The target is a PPC domain-containing protein from Methanosarcinales, with the sequence MDYEAGSIGRVFVARIDHDEDLLDELVKLARSEEIKQAFFMLIGAVKNMQVVTGPKEDTVPPDPMWHSIAGACEILGIGNILWKDGDPSIHLHAALGKGGDVTVGCLRDSVDAYLTTEAIIFEISGIAGERVYDDMYGIARMVL

The starting binder is a 74-residue minibinder: VSVARLNNRLFFKLLESGEMTDEELQDARYEGLTDEERRKHNADDSGGSYNDPKFKKAMAEYAKTPEFQEYAAQ

The predicted pose of the binder on its target:
């Protein structure tokens, strides 16, 4: 295990409005507020998701199983904000609920807010963690 | 507006219209990528290529629409 010890910095409470891209809005916020590292939670509704629902096989590097969802779902999301190559990098996993079914995975590309999505964001201070592509594992790795 | 957002908007338009299947669209994601570029995309290190001729043709038509102009201005 590799780790850094930090503290909670600023806390942001954000409403993401209908048809806004919540990933893009989080990137914009991280740039404008200079958030270098954060943890966040999402509640509300989303639509038009590209979801990685795990690897096809237990290989390293993994080959992802893509699941596209065109319609609206409930979201319970958790993620972090780090920086990769000078840009904010949003890493978001979610449970997506619709009609009693649940899809869980990594949200990629863009995600549209449906009616509203609410974010609570905890800035982390006193750490230097960033994202770096790791070719051995085929991931954008947290480097501390 | 990001390229990833525009590509994803078109992805769902083509899927919902039936012009491309989900399988064709996920293949288009990787079109023309080297093995290294594919691994970087899978790692969320880069966007999908969408260099597929059918997808590119559809993007050229989408770029002429008022809807696209509204997204591109954001």
């Amino acid at each position: 295990m590799d780790y850094e010890a930090g503290s909670i910095g600023r806390v942001f409470v954000a409403r993401i409005d209908h048809d806004e891209d919540l990933l893009d809005e989080l990137v914009k916020l991280a740039r404008s507020e200079e958030i270098k590292q954060a943890f966040f939670m999402l509640i509300g509704a989303v639509k038009n998701m590209q979801v990685v629902t795990g690897p096809k096989e237990d290989t390293v590097p993994p080959d992802p199983m893509w699941h596209s969802i065109a319609g609206a779902c409930e979201i319970l999301g958790i993620g972090n904000i780090l920086w990769k190559d000078g840009d904010p990098s949003i890493h978001l996993h979610a449970a997506l609920g619709k009609g009693g079914d649940v899809t869980v995975g990594c949200l990629r590309d863009s995600v549209d807010a449906y009616l509203t999505t609410e974010a609570i964001i905890f800035e982390i201070s006193g750490i230097a963690g960033e994202r770096v592509y790791d070719d051995m594992y085929g991931i954008a790795r947290m480097v501390l | 507006v990001s390229v990833a957002r525009l590509n994803n908007r078109l992805f769902f338009k083509l899927l919902e219209s039936g012009e491309m299947t989900d399988e064709e669209l996920q293949d288009a994601r990787y079109e023309g990528l080297t093995d290294e570029e594919r691994r970087k995309h899978n790692a969320d290190d880069s966007g999908g290529s969408y260099n597929d001729p059918k997808f590119k043709k559809a993007m050229a038509e989408y770029a002429k629409t008022p809807e696209f102009q509204e997204y591109a201005a954001q």

The site consists mostly of strands and loops. Binder helix 1 runs past the target's acidic D19, D21 and D112 and across N48–Q50 and S68–A70. Helix 2 meets target Q50, W66 and D109, while helix 3 reaches P61–P64, R108, Y133 and I139. All structures and effects here come from comparing computed models, not from measurement. Each step mutates the incumbent, the best binder so far.

## Step 1: R5H, F12M, R39L

With these three mutations, computed binding goes up. In helix 1, H5 gives up arginine's hydrogen bond to the target's D19 backbone and makes one to D112. M12 keeps phenylalanine's packing on target N48, M49 and A70 but leaves Q50, I69 and S68, the last now covered by binder L15 and D22. In helix 3, L39 stays on target P61 without the old salt bridge to D135. Flexible methionine may let its neighbours settle closer, but the credit cannot be divided. All three enter the incumbent.

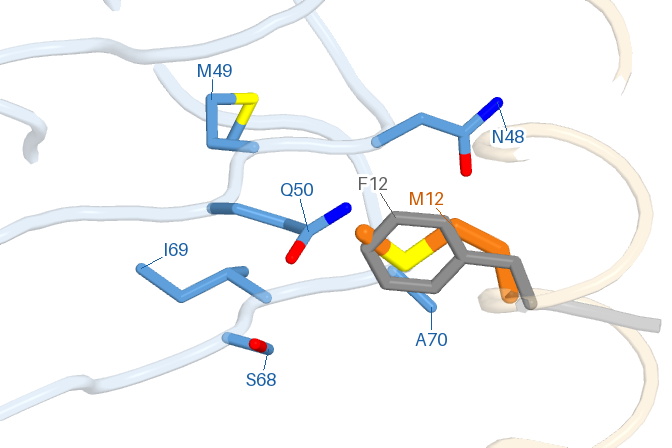
F12M beside target N48–Q50 and S68–A70, with the old side chain gray, the new one orange and target residues blue. In every panel, a dashed line is a polar contact in that particular model; the text counts only contacts that most of the models share.

## Step 2: A43F

Predicted affinity is much lower with A43F. This helix 3 alanine rests on target Y133 and I139. Phenylalanine keeps I139 and reaches P62, P64, R108 and G138, but loses Y133, and binder L39 comes off target P61. The ring probably needs more room than the helix can give it.

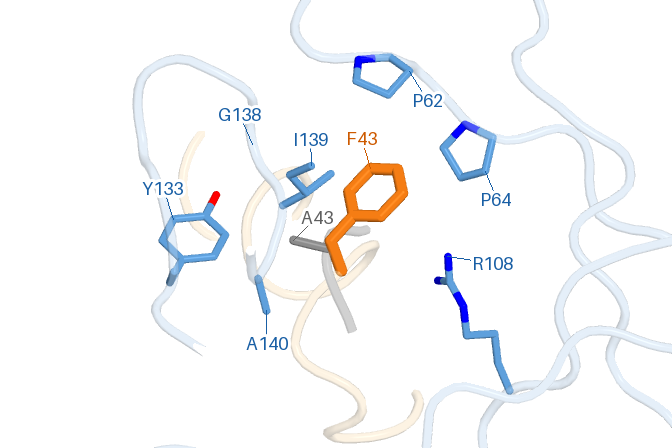
A43F among target P62, P64, R108, Y133 and G138–A140.

## Step 3: R9I, A43Q

This pair comes out far behind in the prediction. Isoleucine in helix 1 abandons R9's salt bridges to target D19 and D112 and finds no steady partner. Q43 adds packing on target G138 and A140 and a hydrogen bond to the G138 backbone, while binder D44 and D45 lose target R108 and K84. Lost charge pairing, bulk at 43, or both could be responsible.

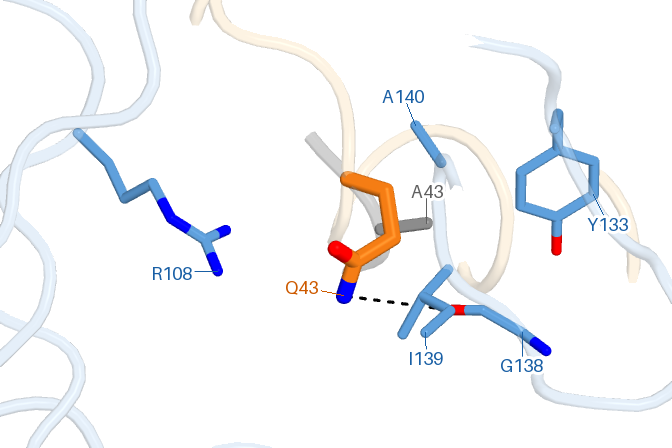
A43Q with target R108, Y133 and G138–A140.

## Step 4: S2D, D45L

Together, S2D and D45L raise computed binding. In the loop after helix 3, D45 pairs with target K84 but also lies near D85, a like charge. Leucine instead packs on target H91 and R108, plausibly a better use of their nonpolar faces. At the N-terminus, serine only grazes target D21, whereas D2 packs on D24 and sits near both acids, which hardly looks favorable. Neither mutation is tested alone, and both are carried forward.

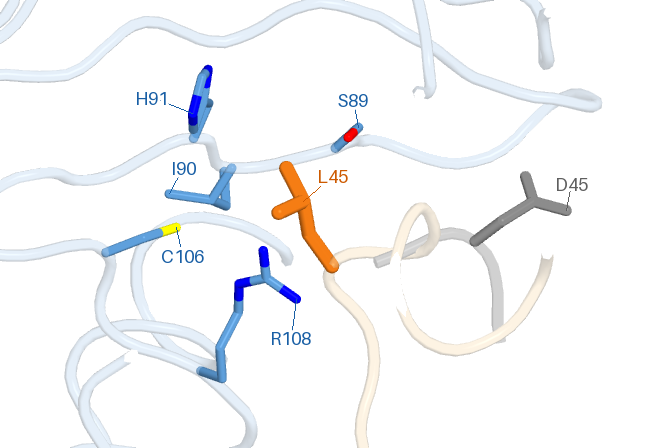
D45L near target S89–H91, C106 and R108, with the old binder laid onto the new pose.

## Step 5: S46N

Computed binding drops sharply with S46N. The loop serine has no stable partner, while asparagine packs on target I90 and hydrogen-bonds to its backbone. These added contacts do not explain the loss.

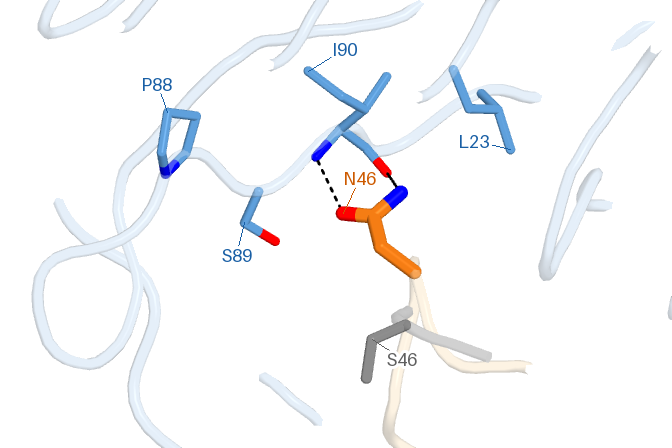
S46N near target L23 and P88–I90.

## Step 6: R29K, L39A, G47Y

The triple mutant has much lower predicted affinity. In helix 2, K29 preserves arginine's links to target Q50 and D109 but not its packing on W66, an indole well suited to a flat guanidinium group. A39 still touches target P61. Y47 adds a backbone hydrogen bond to D109, which glycine scarcely reaches, but may restrict the loop. Any of the three could contribute.

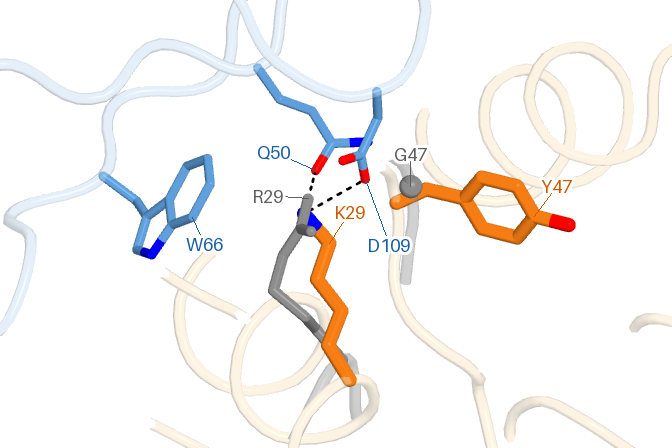
R29K and G47Y with target Q50, W66 and D109.

## Step 7: Y50F

Y50F falls behind in the prediction. Removing the hydroxyl costs this loop residue its hydrogen bond to target Q50, and binder L15 also slips off target S68. The hydroxyl probably helps tether the loop.

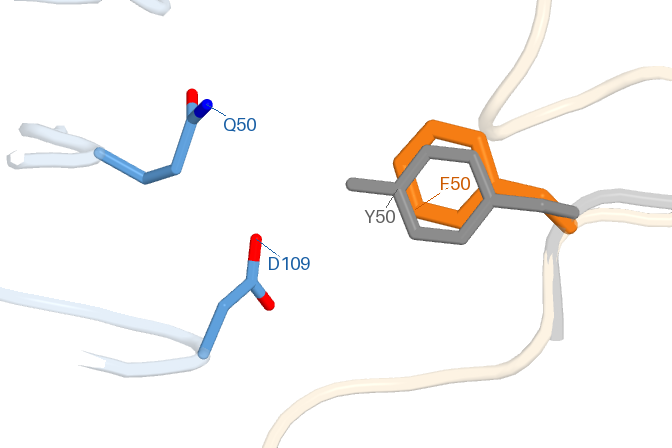
Binder Y50F beside target Q50 and D109.

## Step 8: S46N, D52S

Predicted affinity is lower for this combination. N46 now hydrogen-bonds to the backbone of target P88, and loop position 52 has no lasting target contact as either residue. The drop is smaller than with S46N alone, for no evident reason.

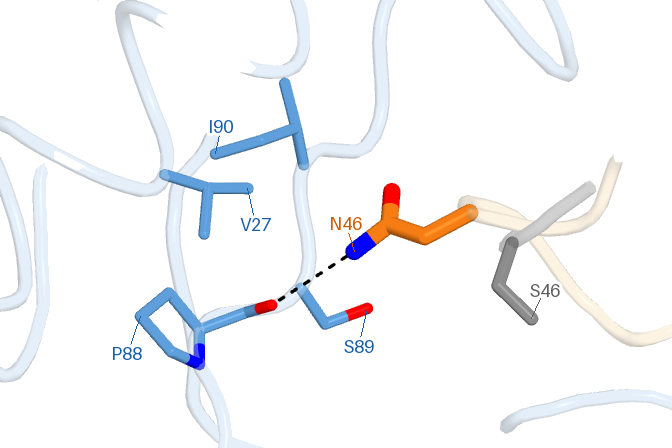
S46N with target V27 and P88–I90.

## Step 9: S46N, Y50F

Computed binding goes down when these two are combined. N46 again engages target I90, while F50 lacks the bond to Q50 and only brushes D109. Their separate penalties do not simply add.

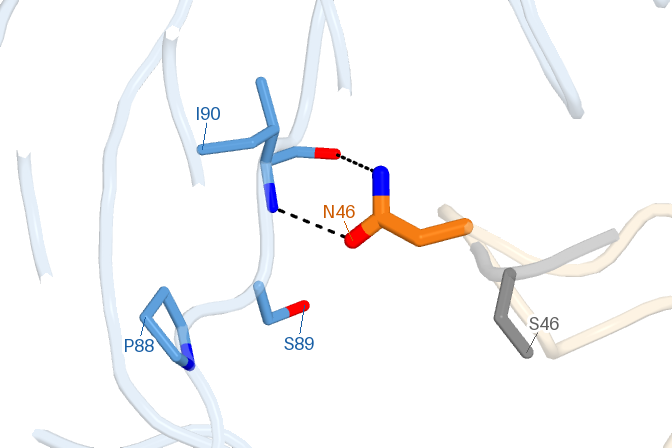
S46N beside target P88–I90.

## Step 10: A28S

A28S ends up far behind in the prediction, which cannot place the binder with confidence. This helix 2 alanine makes no steady target contact. Serine favors helices less and might unsettle the fold, but an uncertain pose supports little interpretation.

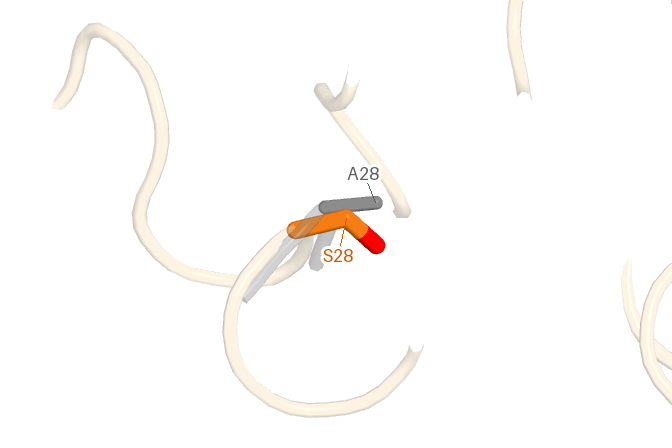
A28S, with no target residue close enough to draw.

## Step 11: A28S, S46N

Paired with S46N, A28S gives lower predicted affinity than the incumbent. A pose is recovered, with S28 making no steady contact and N46 bonded to the target's I90 backbone. The loss is milder than with either mutation alone, which cautions against overreading step 10.

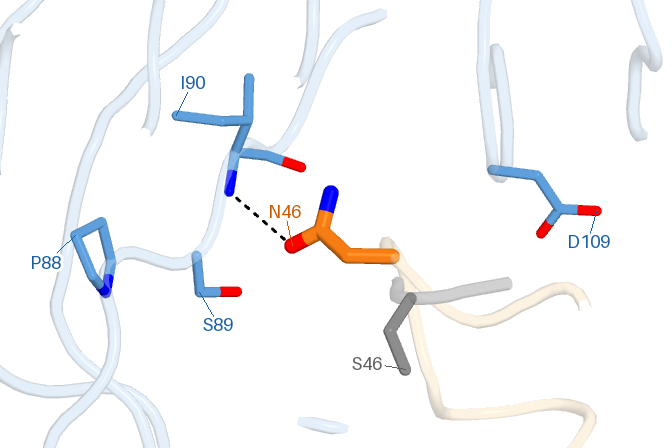
S46N with target P88–I90 and D109.

## Step 12: S46N, Y71L

Here computed binding is essentially unchanged, so the incumbent stays. N46 sits on target I90 as in step 5, and position 71, in helix 5, has no steady target contact before or after. Y71L appears to offset the cost of S46N indirectly.

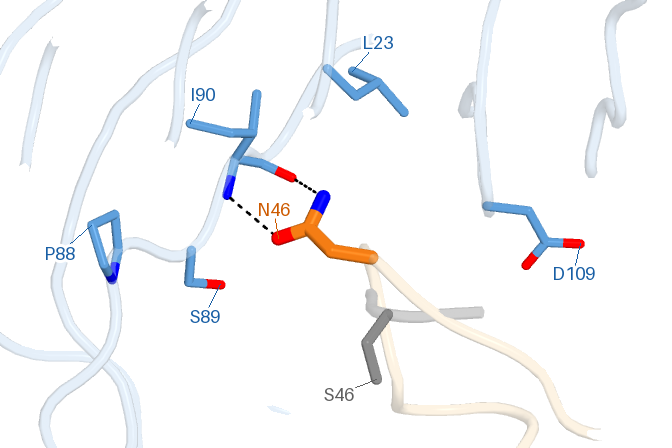
S46N among target L23, P88–I90 and D109.

## Step 13: F11A, M59L

These mutations bring predicted affinity down. F11 in helix 1 covers target Q50 and S68, whereas alanine hardly reaches Q50. Position 59, in helix 4, holds no target contact either way. Lost packing is a plausible cause, but the pair does not isolate it.

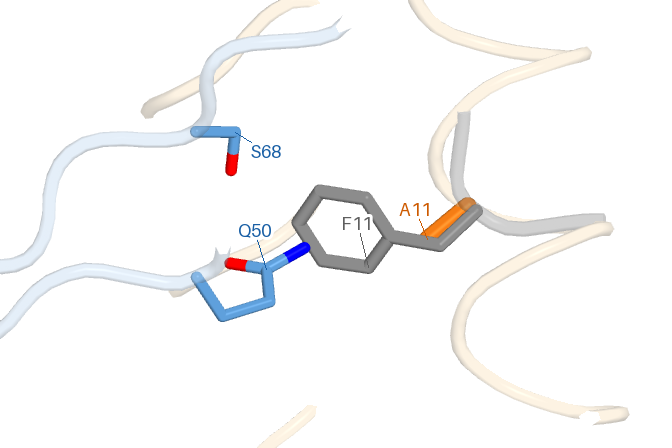
F11A facing target Q50 and S68.

## Step 14: M59L

On its own, M59L lowers computed binding greatly. Neither side chain engages the target, so branched leucine may be disturbing the binder's own packing. The loss exceeds that of step 13, which therefore cannot be blamed on F11A.

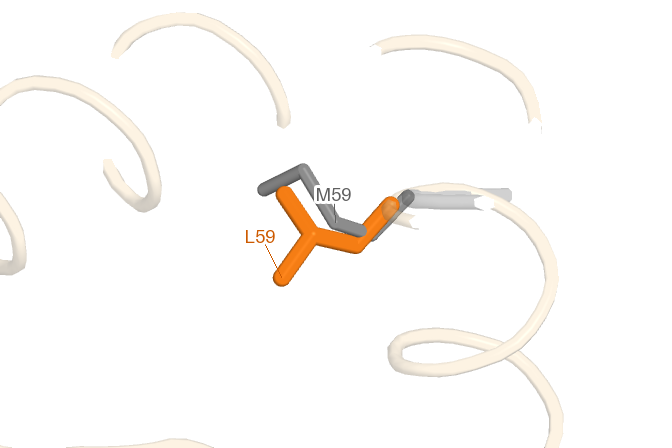
M59L, with no target residue within drawing range.

## Step 15: D52S

D52S alone leaves the binder far behind in the prediction. Neither residue contacts the target steadily, yet binder L15 and D22 lose their packing on target S68. The aspartate may help organize its loop, although the contacts do not establish this.

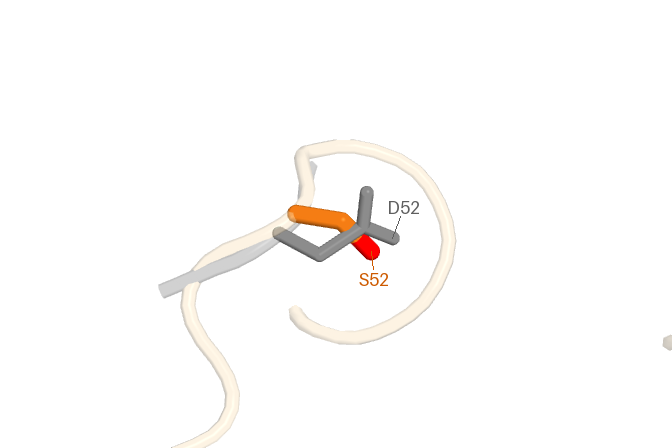
D52S, with no target residue near enough to show.

## Step 16: D2Y, K40I

With D2Y and K40I, computed binding goes down. Y2 removes the like-charge approach to target D21 and D24 but makes only glancing contact with D24. I40, in helix 3, packs on target Y133 as lysine does, without the positive charge. Relieving the apparent repulsion is not enough, and the cause remains unassigned.

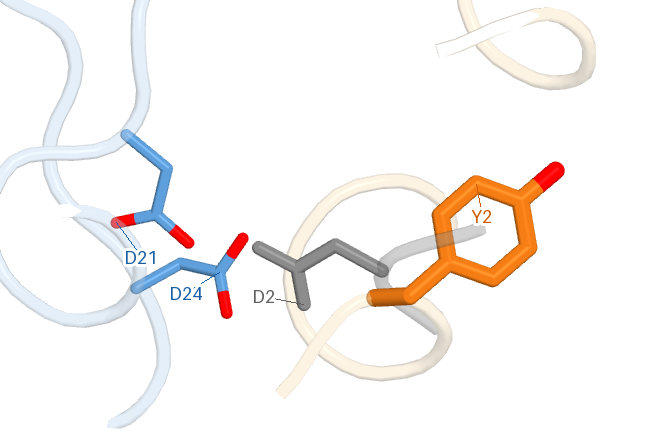
D2Y next to target D21 and D24.

## Step 17: Y71L

Y71L by itself comes out ahead in the prediction and joins the incumbent. L71 has no steady target contact. Binder R9 regains salt bridges to target D19 and D112, and N8 trades a hydrogen bond to S110 for packing. Those salt bridges also appear in several losing steps, so they cannot explain the gain alone; an effect on the binder's fold is possible.

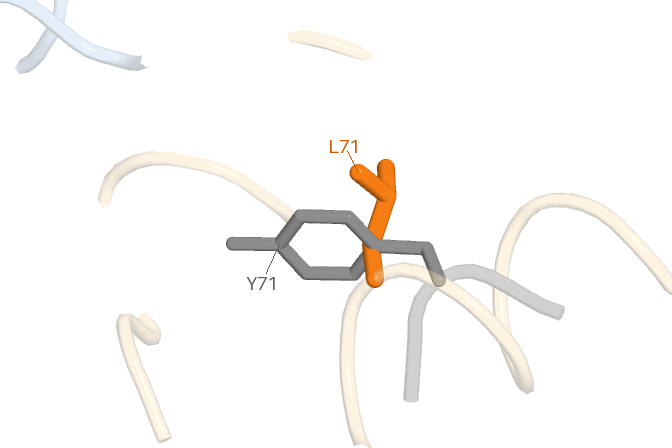
Y71L, with no target residue close enough to draw.

## What this target wants

The best design carries S2D, R5H, F12M, R39L, D45L and Y71L, and has a confidently modelled interface and much higher predicted affinity than the start: VDVAHLNNRLFMKLLESGEMTDEELQDARYEGLTDEERLKHNADLSGGSYNDPKFKKAMAEYAKTPEFQELAAQ

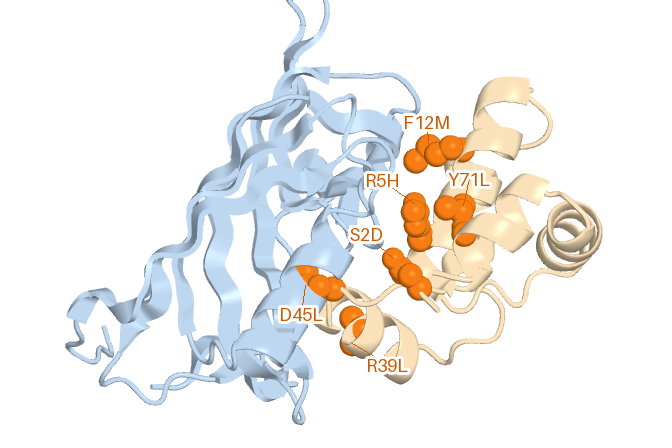
The final complex, target pale blue and binder pale orange, with side chains that differ from the start as orange spheres.

The predictions favor a polar network around target Q50, supplied by binder N8, Q26, R29 and Y50, with the Y50 hydroxyl supported by a single mutation. In the favored design, binder H5 and R9 meet the acidic patch at target D19, D21 and D112, while R29 spans W66 and D109. Nonpolar F11, M12 and L15 cover the neighbouring target strands, L39 meets P61, and L45 lies on H91 and R108, though these are never tested singly.

Against target Y133 and I139, the predictions favor a small residue at binder position 43. They disfavor bulk there and asparagine at 46, despite the extra contacts each offers. Away from the interface, they favor keeping binder A28, D52 and M59 and placing leucine at 71.